# Tuning an antibody Fv against a bacterial HicB family antitoxin

Target, a HicB family antitoxin from a type II toxin-antitoxin system: MRESDRYVKVVSWSEEDGCYVGMAPGLFSGGCHGDDQQAVFDELVQIVEEWIAHFNSRGEPLPPPTSGRIEQLLHLPAAE

Starting Fv: VH: DVQLQESGPSLVKPSQTLSLTCSVTGDSISKLEWSWIRKFPGNRLEYMGYVGYKGNTYYNPSLKSRISITRDTSKNQYYLDLNSVTTEDTATYYCANMQLFYWGQGTLVTVSA VL: DIVLTQSPATLSVTPGNSVSLSCRASQSVLHVLHWYQQKSHESPRLLIKFASIRSSGIPSRFSGSGSGTDFTLSINSVETEDFGMYFCQQGLELPATFGGGTKLEIK

Here is the predicted structure of the unmutated complex.
């Protein structure tokens, strides 16, 4: 299990852009895009891994994990 | 060590296009999102937009039709063009990466006749 | 757009005393709330990221807390170098938005 696994990554089709868009909600509000959904996800994983490496190289703690918090990231009602 | 440096004219006349360059050293602009942010007199900050992976862009709807952000990865530079400026566009303009929290020093652009 | 409301607008403090600055979001930003210090004619300096993580090189007298809609920046034993403007910024949704700022000034 990689540290990047702790952070939610989303790939969805964008009608406006006519392509797939990769995002990492809870970390940053942009990402990557392309014509191949799987390739976009692979690139998104790499972007998040490079982002984590930046924090590690500075000796800074990582932000809180976003895995398991999908309802909050999508503004869904929290489970009670 | 990453540095972002704004450059461009400090005075622009109304109705003209405000054009700025951000020069980035110490990291590549080919990945992540590279932003422009401005601070108005009175200390209000406004996020303007970004250029990112493969040149895709986001523009704040408040600036839509007037803003263009582009890049040249071979020079490791990205650019702001803001069309049809008025005196209300007078501000300090910053280039920034909001994912890694890099900020340039800022450049004051005054729009006046 | 997510509106960030900072209070108070101005905070007068004697050096050595402690203060708390408030930032309230119009809707939940989870933990994606960052605090900056900005002095006259300087670029913003990141103090706290993701609500509570102190940026590298920031003195331990700065701390952040909160989640969702209510956030606090605390400065224990304010020093003369701490006077200036403080902004919160949400990074959860585009466009990124900033609070109106709190001016910290000498009493």
């Amino acid at each position: 299990m990689r540290e990047s696994d702790r952070y939610v990554k989303v790939v969805s089709w964008s009608e406006e852009d006519g392509c797939y868009v990769g995002m990492a909600p809870g970390l940053f509000s942009g990402g990557c895009h392309g014509d191949d959904q799987q390739a976009v996800f692979d690139e998104l994983v790499q972007i998040v891994e490079e982002w984590i490496a930046h924090f590690n190289s500075r000796g800074e703690p990582l932000p809180p994990p976003t895995s398991g918090r999908i309802e909050q990231l999508l503004h869904l009602p929290a489970a009670e | 060590d990453v540095q972002l440096q704004e450059s461009g004219p400090s005075l622009v006349k109304p109705s003209q296009t405000l054009s700025l360059t951000c020069s980035v050293t110490g990291d590549s602009i080919s990945k992540l999102e590279w932003s422009w942010i401005r601070k108005f007199p009175g200390n209000r900050l406004e996020y303007m937009g970004y250029v990112g992976y493969k040149g895709n862009t986001y523009y704040n709807p408040s600036l839509k039709s007037r803003i263009s952000i582009t890049r040249d990865t071979s020079k490791n530079q990205y650019y702001l063009d803001l069309n049809s400026v008025t005196t209300e566009d007078t501000a300090t303009y910053y280039c920034a990466n909001m994912q890694l929290f890099y900020w340039g020093q800022g450049t004051l652009v005054t729009v006046s006749a | 757009d997510i509106v960030l409301t900072q209070s108070p607008a101005t905070l007068s403090v004697t050096p050595g005393n402690s203060v708390s600055l408030s930032c309230r979001a119009s809707q939940s930003v989870l933990h994606v709330l960052h605090w900056y210090q900005q002095k006259s004619h300087e670029s913003p300096r990141l103090l706290i990221k993701f609500a509570s993580i102190r940026s590298s090189g920031i003195p331990s007298r700065f701390s952040g807390s909160g989640s969702g809609t209510d956030f606090t920046l605390s400065i224990n034993s304010v020093e003369t170098e701490d006077f200036g403007m403080y902004f919160c910024q949400q990074g959860l949704e585009l466009p990124a938005t900033f609070g109106g700022g709190t001016k910290l000034e000498i009493k």

The site combines a helical face running from Glu43 to Phe55, a glycine-rich loop from Gly26 to Gly31 that leads into the strand carrying His33, and a proline-rich loop from Glu60 to Pro64. Antibody residues are marked VH or VL and numbered sequentially along each chain; unmarked residues are the target's.

Every structure here, and every gain, loss or tie, is computed rather than measured. The baseline is the best design so far, beginning with the starting Fv, and each trial is built on it.

## The glycine-rich loop, the strand and the proline-rich loop

Trial 1 looks at VH Glu33→Leu/VL Leu30→Gln, and the predicted call is no real change in binding. VH Glu33 hydrogen-bonds to the backbone of Gly30 and Gly31, whereas leucine only rests against Gly30. VL Gln30 keeps the contact with Leu73 and trades packing on Gln72 for a hydrogen bond to its backbone. Gains and losses may cancel, and the baseline stays.

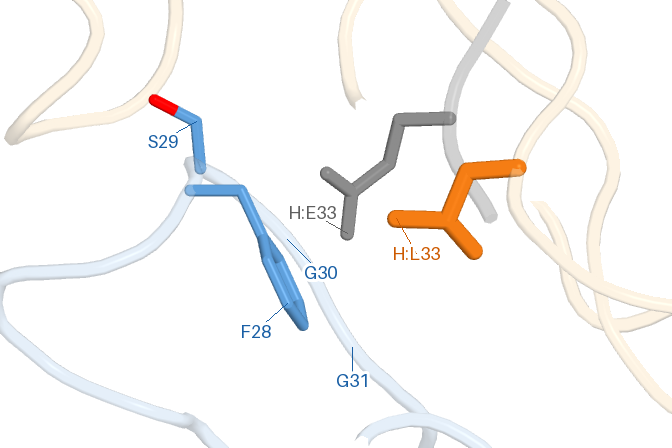
VH Glu33→Leu beside Ser29, Gly30 and Gly31, with the old side chain gray, the new one orange and the target blue. Dashes in these pictures mark polar contacts in a single prediction; the text follows the consensus of the predictions, so the two can differ.

In trial 2, VH Tyr53→Thr/VL Leu94→Tyr lowers predicted affinity relative to the baseline. VH Tyr53 lies against Cys32 and Glu43, and VL Leu94 against Ser29. The variant cannot be placed reliably, so short reach from threonine and crowding from tyrosine are both only guesses.

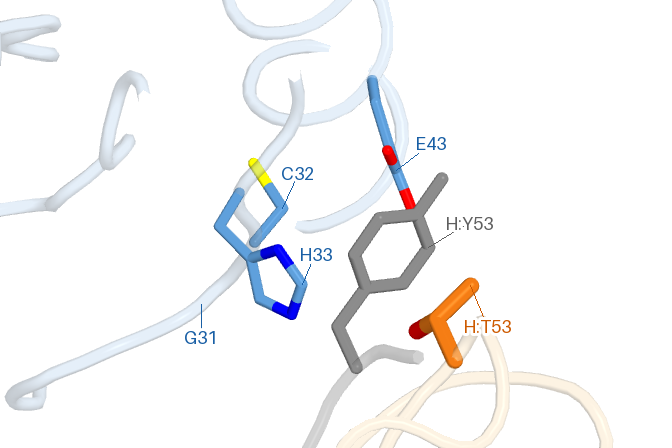
VH Tyr53→Thr near Cys32, His33 and Glu43.

Trial 3, the VL Phe50→Met/Ile53→Leu variant, is expected to lose affinity. VL Phe50 sits against Leu27, Trp51 and Pro63, a hydrophobic group well suited to a flat ring, while VL Ile53 touches Pro61. No dependable complex emerges. Both replacements are hydrophobic, so shape probably matters here, though either could be responsible.

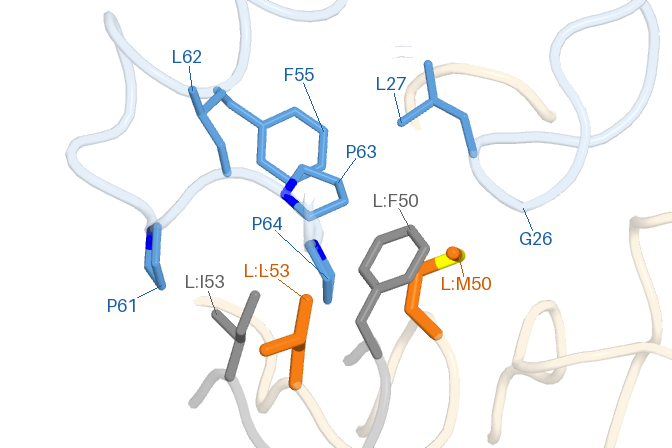
VL Phe50→Met/Ile53→Leu with Leu27, Phe55 and Pro61 through Pro64.

For trial 4, VL Ile53→Trp/Leu92→Thr leaves the Fv binding no differently in the model. Tryptophan extends the Pro61 contact across Leu62, Pro63 and Pro64, but VL His31 loses its hold on Pro64. VL position 92 is marginal with either residue. The larger ring may simply be taking over surface from a neighbour, and neither mutation is kept.

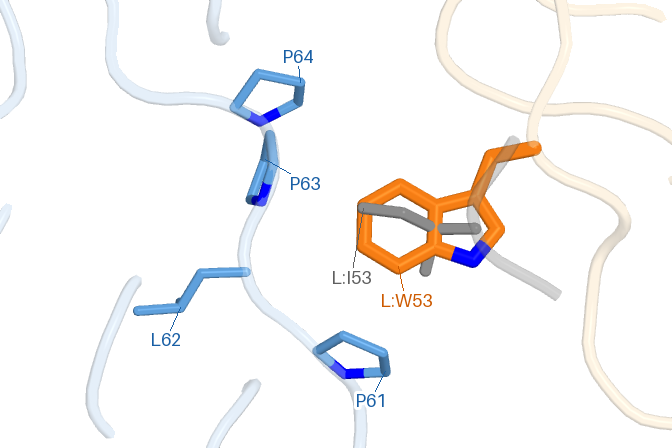
VL Ile53→Trp along Pro61, Leu62, Pro63 and Pro64.

## The helix and its flanks

Trial 5 tests VH Phe101→Ser/VL Leu92→Tyr, with a predicted call of reduced binding. VH Phe101 only grazes Phe55, and VL Leu92 only brushes Gly26, Ser29 and His75. The variant's position on the target is uncertain, and such faint original contacts do not explain the loss.

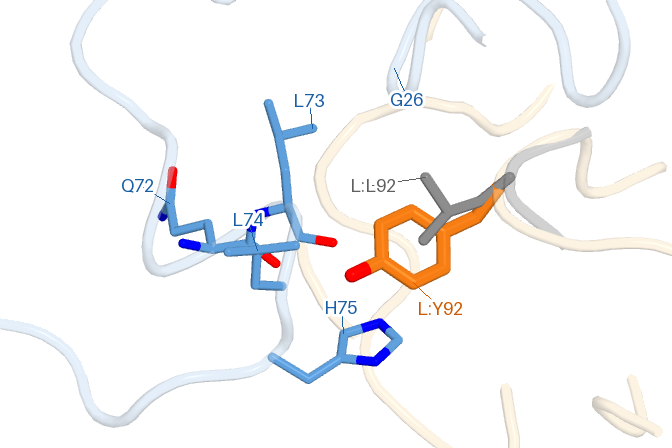
VL Leu92→Tyr, overlaid on the baseline's pose, near Gly26 and Gln72 through His75.

In trial 6, VH Phe101→Lys alone takes computed affinity below the baseline. Again there is no trustworthy pose, but this time the position is isolated. Both serine and lysine remove a ring next to Phe55, so I suspect it supports that hydrophobic patch or the shape of CDR-H3 more than its light contact suggests.

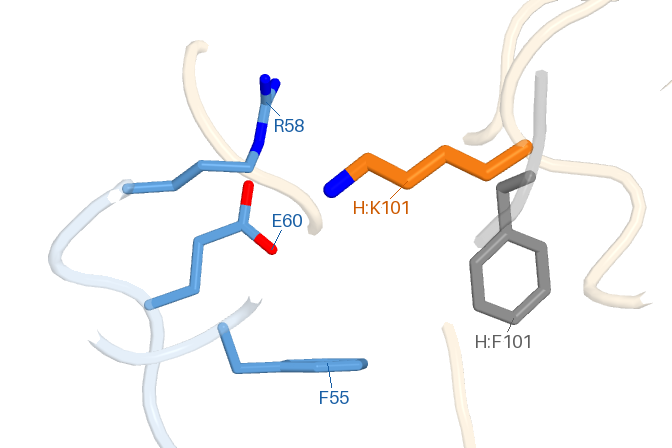
VH Phe101→Lys, overlaid on the baseline's pose, near Phe55, Arg58 and Glu60.

Trial 7's VH Lys31→Arg/VL Gly91→Tyr variant is predicted to roughly match the baseline's affinity. VH Lys31 forms a salt bridge with Glu50, which arginine could in principle preserve, and VL Gly91 lightly touches Ser29. The variant's pose is too uncertain to check either, so this tie says little and the baseline stands.

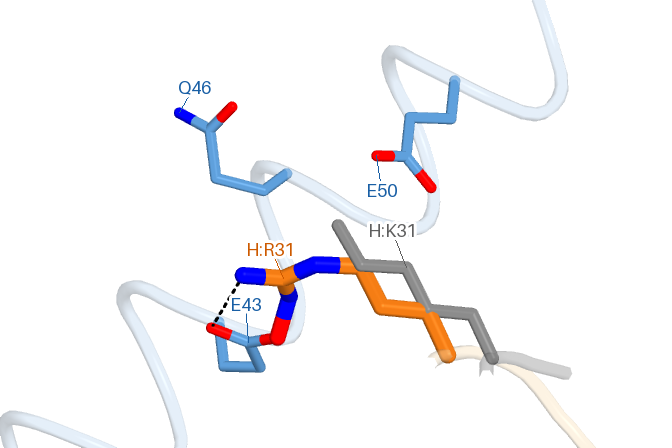
VH Lys31→Arg near Glu43, Gln46 and Glu50.

In trial 8, VL Ser56→His makes the modelled Fv bind neither better nor worse. Histidine leans on Arg58 where serine leans on Glu60, and the hydrogen bond to Glu60 survives. That bond uses the antibody's backbone, which may be why the side chain matters little. The serine stays.

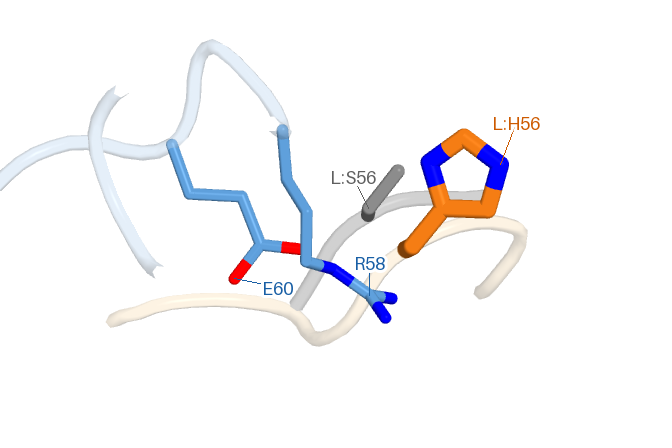
VL Ser56→His beside Arg58 and Glu60.

Trial 9 examines VH Leu100→Ile/Tyr102→Ser and predicts essentially no effect on binding. Isoleucine covers His54 as leucine does, while serine gives up the tyrosine's faint touch on that residue. The salt bridge from VH Lys31 to Glu50 and the contact from VL His31 to Pro64 also disappear, suggesting that neither is crucial. Nothing is carried forward.

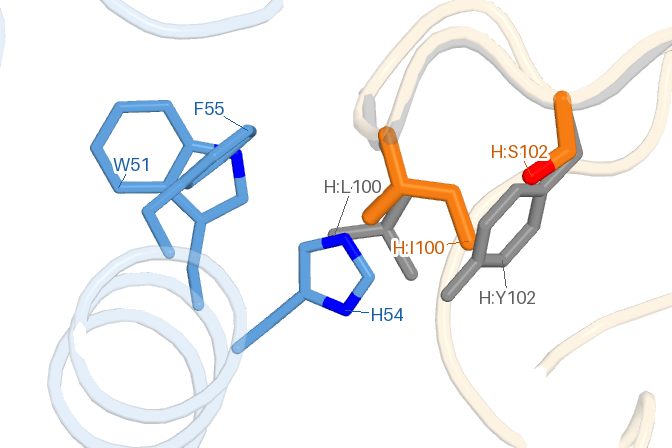
VH Leu100→Ile/Tyr102→Ser near Trp51, His54 and Phe55.

## Around Ser29, Gly30 and His33

In trial 10, VH Glu33→Gln raises predicted affinity over the baseline and replaces it. Glutamine still lies against Gly30 and hydrogen-bonds to the Gly31 backbone, though the bond to Gly30 goes. Elsewhere, VH Leu100 reaches Phe55, VH Asp27 bonds to His54 and VL His31 leaves Pro64.

My reading is that a neutral amide can pair with this backbone without the cost of burying a charge. The leucine of trial 1 also removes the charge, but its side chain cannot hydrogen-bond.

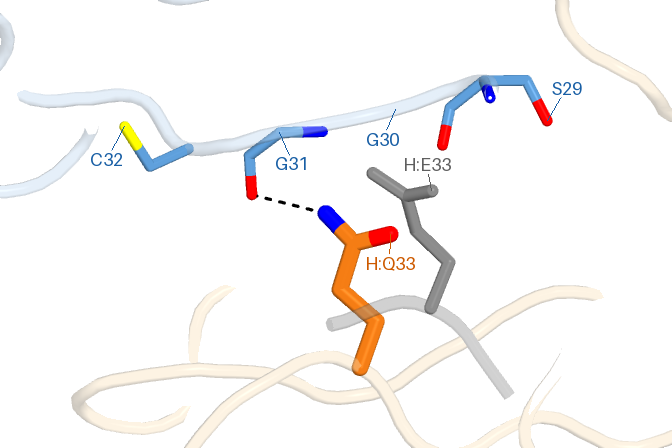
VH Glu33→Gln against Ser29, Gly30, Gly31 and Cys32.

Trial 11, the VL Phe50→Leu/Gly91→Leu variant, is computed to lose affinity. In the baseline, VL Phe50 meets Leu27, Trp51 and Pro63, and VL Gly91 now shares a backbone hydrogen bond with Ser29. The variant finds no reliable placement. As in trial 3, removing the ring coincides with a loss, but the accompanying mutation could contribute.

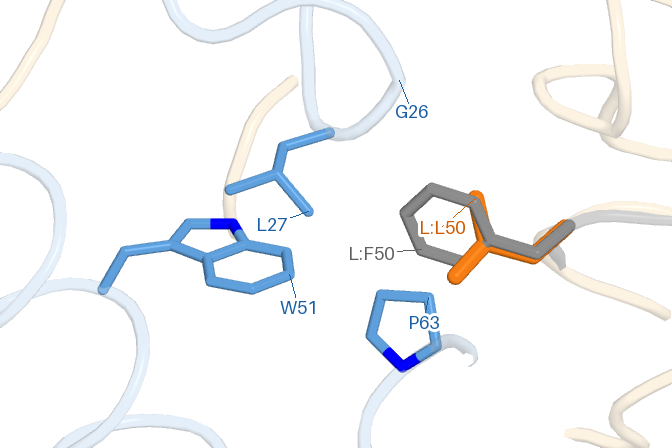
VL Phe50→Leu, overlaid on the baseline's pose, near Leu27, Trp51 and Pro63.

For trial 12, VH Tyr53→Arg/Asn56→Tyr makes the Fv bind far better in the prediction, and it becomes the baseline. Where VH Tyr53 only lies against Glu43, arginine forms salt bridges with Glu43 and Glu50 and also contacts Ile47. VH Tyr56 stays against His33, giving up the asparagine's hydrogen bond to its backbone.

Arginine plausibly suits this helix because its long stem can cover Ile47 while its charged tip serves the glutamates. A ring is also a natural partner for His33, so the credit belongs to the pair.

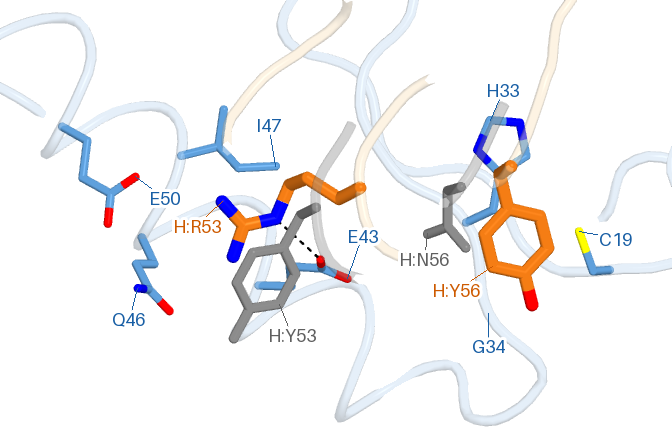
VH Tyr53→Arg/Asn56→Tyr with His33, Glu43, Ile47 and Glu50.

Trial 13 tries VL Ala96→Asp, and the predicted call is unchanged binding. Alanine makes no steady contact, whereas aspartate hydrogen-bonds to Ser29. Stripping water from a carboxylate may cost about what that bond returns, and nearby contacts shift as well. The alanine stays.

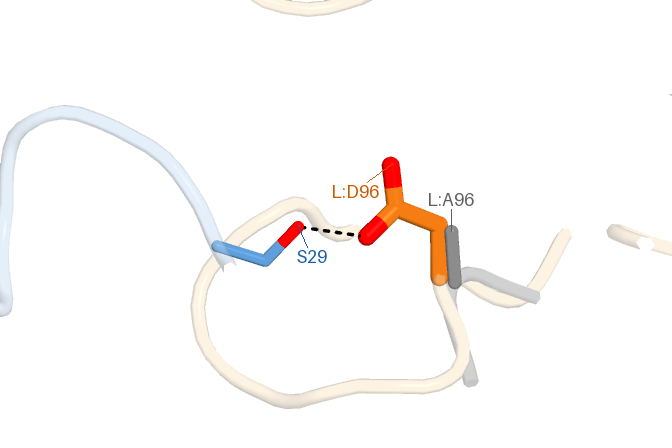
VL Ala96→Asp next to Ser29.

## Around Phe28, Ile47 and Trp51

In trial 14, VH Leu32→Phe/Gln99→Met lifts modelled affinity above the baseline and is carried forward. VH Leu32 scarcely reaches Ile47, but phenylalanine settles against Ile47, Glu50 and Trp51. VH Met99 keeps the glutamine's contact with Phe28 and its backbone hydrogen bond to Trp51, and adds packing against Trp51. VH Gln33 also gains a bond to the Ser29 backbone. Fuller nonpolar coverage of Trp51 is the likely benefit, though the mutations are not separated.

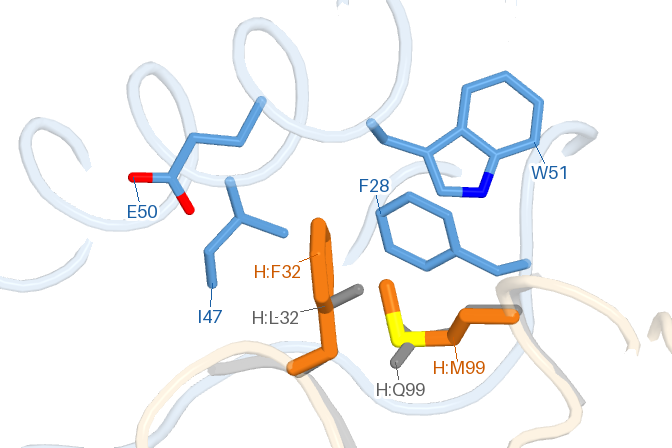
VH Leu32→Phe/Gln99→Met around Phe28, Ile47, Glu50 and Trp51.

Trial 15's VH Phe32→Leu/Met99→Tyr variant is predicted to lose a great deal of affinity. Restored to leucine, VH position 32 has no steady contact. VH Tyr99 keeps the methionine's contacts and adds a hydrogen bond to the Gly31 backbone, while VH Gln33 loses its bond to Ser29. The drop seems larger than simply undoing trial 14, so the rigid tyrosine may also fit poorly despite its extra bond.

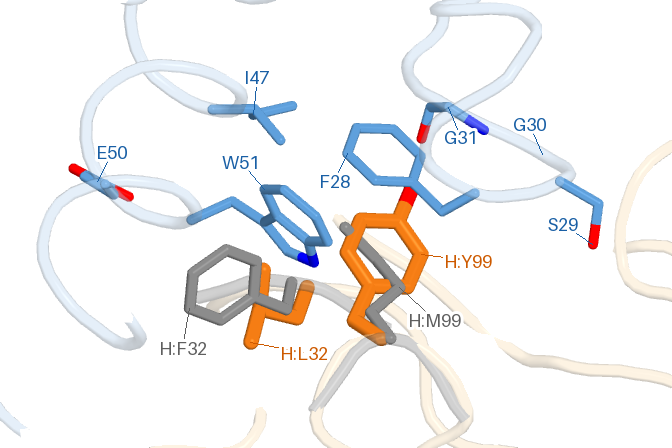
VH Phe32→Leu/Met99→Tyr among Phe28, Gly31, Ile47 and Trp51.

In trial 16, VH Lys54→Arg/Leu100→Asn makes the modelled Fv bind worse. Arginine preserves the salt bridge to Glu43 and adds a hydrogen bond to the His33 backbone. Asparagine keeps the leucine's contact with His54 but loses Phe55. VH Phe32 also comes away from Ile47, Glu50 and Trp51, and VL Lys49 ends up near the like-charged Arg58. The lost hydrophobic packing probably outweighs the new bond.

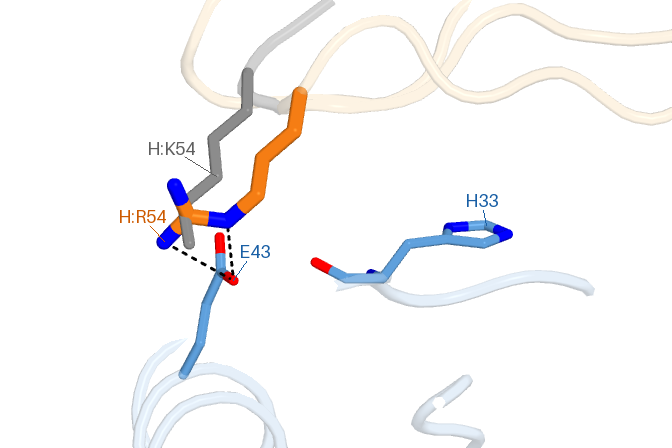
VH Lys54→Arg near His33 and Glu43.

## The rim at Glu50, Gly26 and His33

Trial 17 takes up VH Lys31→Arg/VL Leu92→Glu, with a predicted call of no net effect on binding. Both residues go from glancing contacts to polar ones: arginine forms a salt bridge with Glu50, and glutamate hydrogen-bonds to the Gly26 backbone. VH Arg53 already pairs with Glu50, so another partner may add little, and some packing on Glu43 and Glu60 is lost. The baseline is retained.

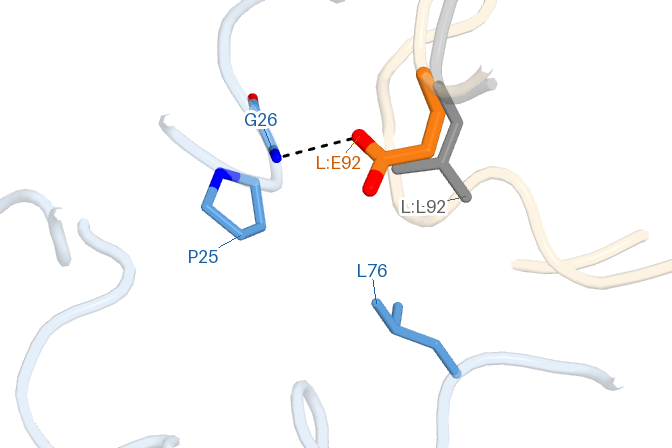
VL Leu92→Glu near Pro25, Gly26 and Leu76.

In trial 18, VH Tyr56→Phe keeps predicted affinity at baseline. Either ring lies against His33, which suggests that the hydroxyl contributes little. The tyrosine remains.

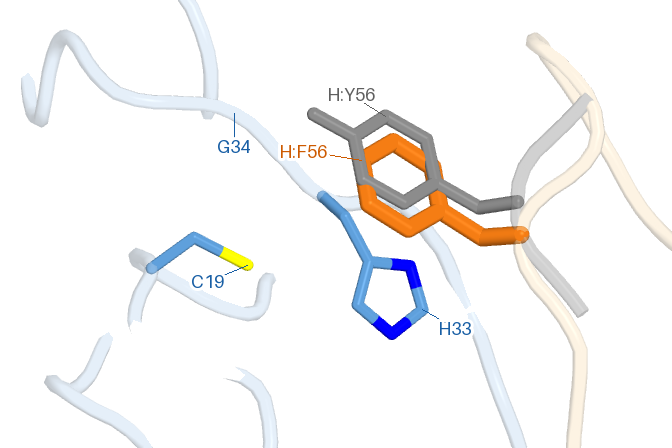
VH Tyr56→Phe beside Cys19, His33 and Gly34.

## The whole interface

The best design overall is the one from trial 14, carrying VH Leu32→Phe/Glu33→Gln/Tyr53→Arg/Asn56→Tyr/Gln99→Met with VL unchanged. It is predicted to bind far better than the starting Fv, through a confidently modelled interface.

Final Fv: VH: DVQLQESGPSLVKPSQTLSLTCSVTGDSISKFQWSWIRKFPGNRLEYMGYVGRKGYTYYNPSLKSRISITRDTSKNQYYLDLNSVTTEDTATYYCANMMLFYWGQGTLVTVSA VL: DIVLTQSPATLSVTPGNSVSLSCRASQSVLHVLHWYQQKSHESPRLLIKFASIRSSGIPSRFSGSGSGTDFTLSINSVETEDFGMYFCQQGLELPATFGGGTKLEIK

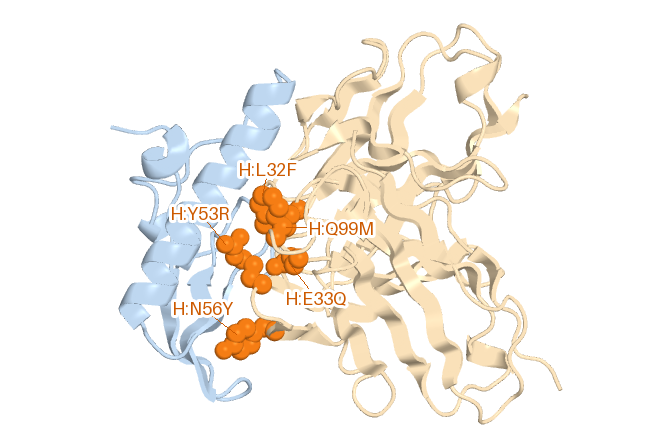
The final complex, with the target pale blue, the Fv pale orange and side chains that differ from the start shown as orange spheres.

The predictions favor hydrophobic coverage around Trp51, with phenylalanine at VH 32 against the helix, flexible methionine at VH 99 beside Phe28, and the ring of VL Phe50 among Leu27, Trp51 and Pro63. By His54 and Phe55, they favor an aliphatic residue at VH 100 and phenylalanine at VH 101.

The helix's glutamates appear to want long, positive side chains, with VH Arg53 spanning Glu43 and Glu50 and VH Lys54 also pairing with Glu43. The backbone of the glycine-rich loop prefers a neutral amide at VH 33, and His33 accepts either tyrosine or phenylalanine at VH 56. Apart from VH Gln33, VH Phe101 and the dispensable hydroxyl at VH 56, these preferences rest on paired mutations or modelled contacts.

The predictions argue against lysine at VH 101 and, less cleanly, against removing the rings at VH 32 or VL 50, or placing tyrosine at VH 99 or asparagine at VH 100. Extra hydrogen bonds and salt bridges at the rim bring no computed gain in these trials, so they are a poor trade for any packing around Trp51 and Phe55.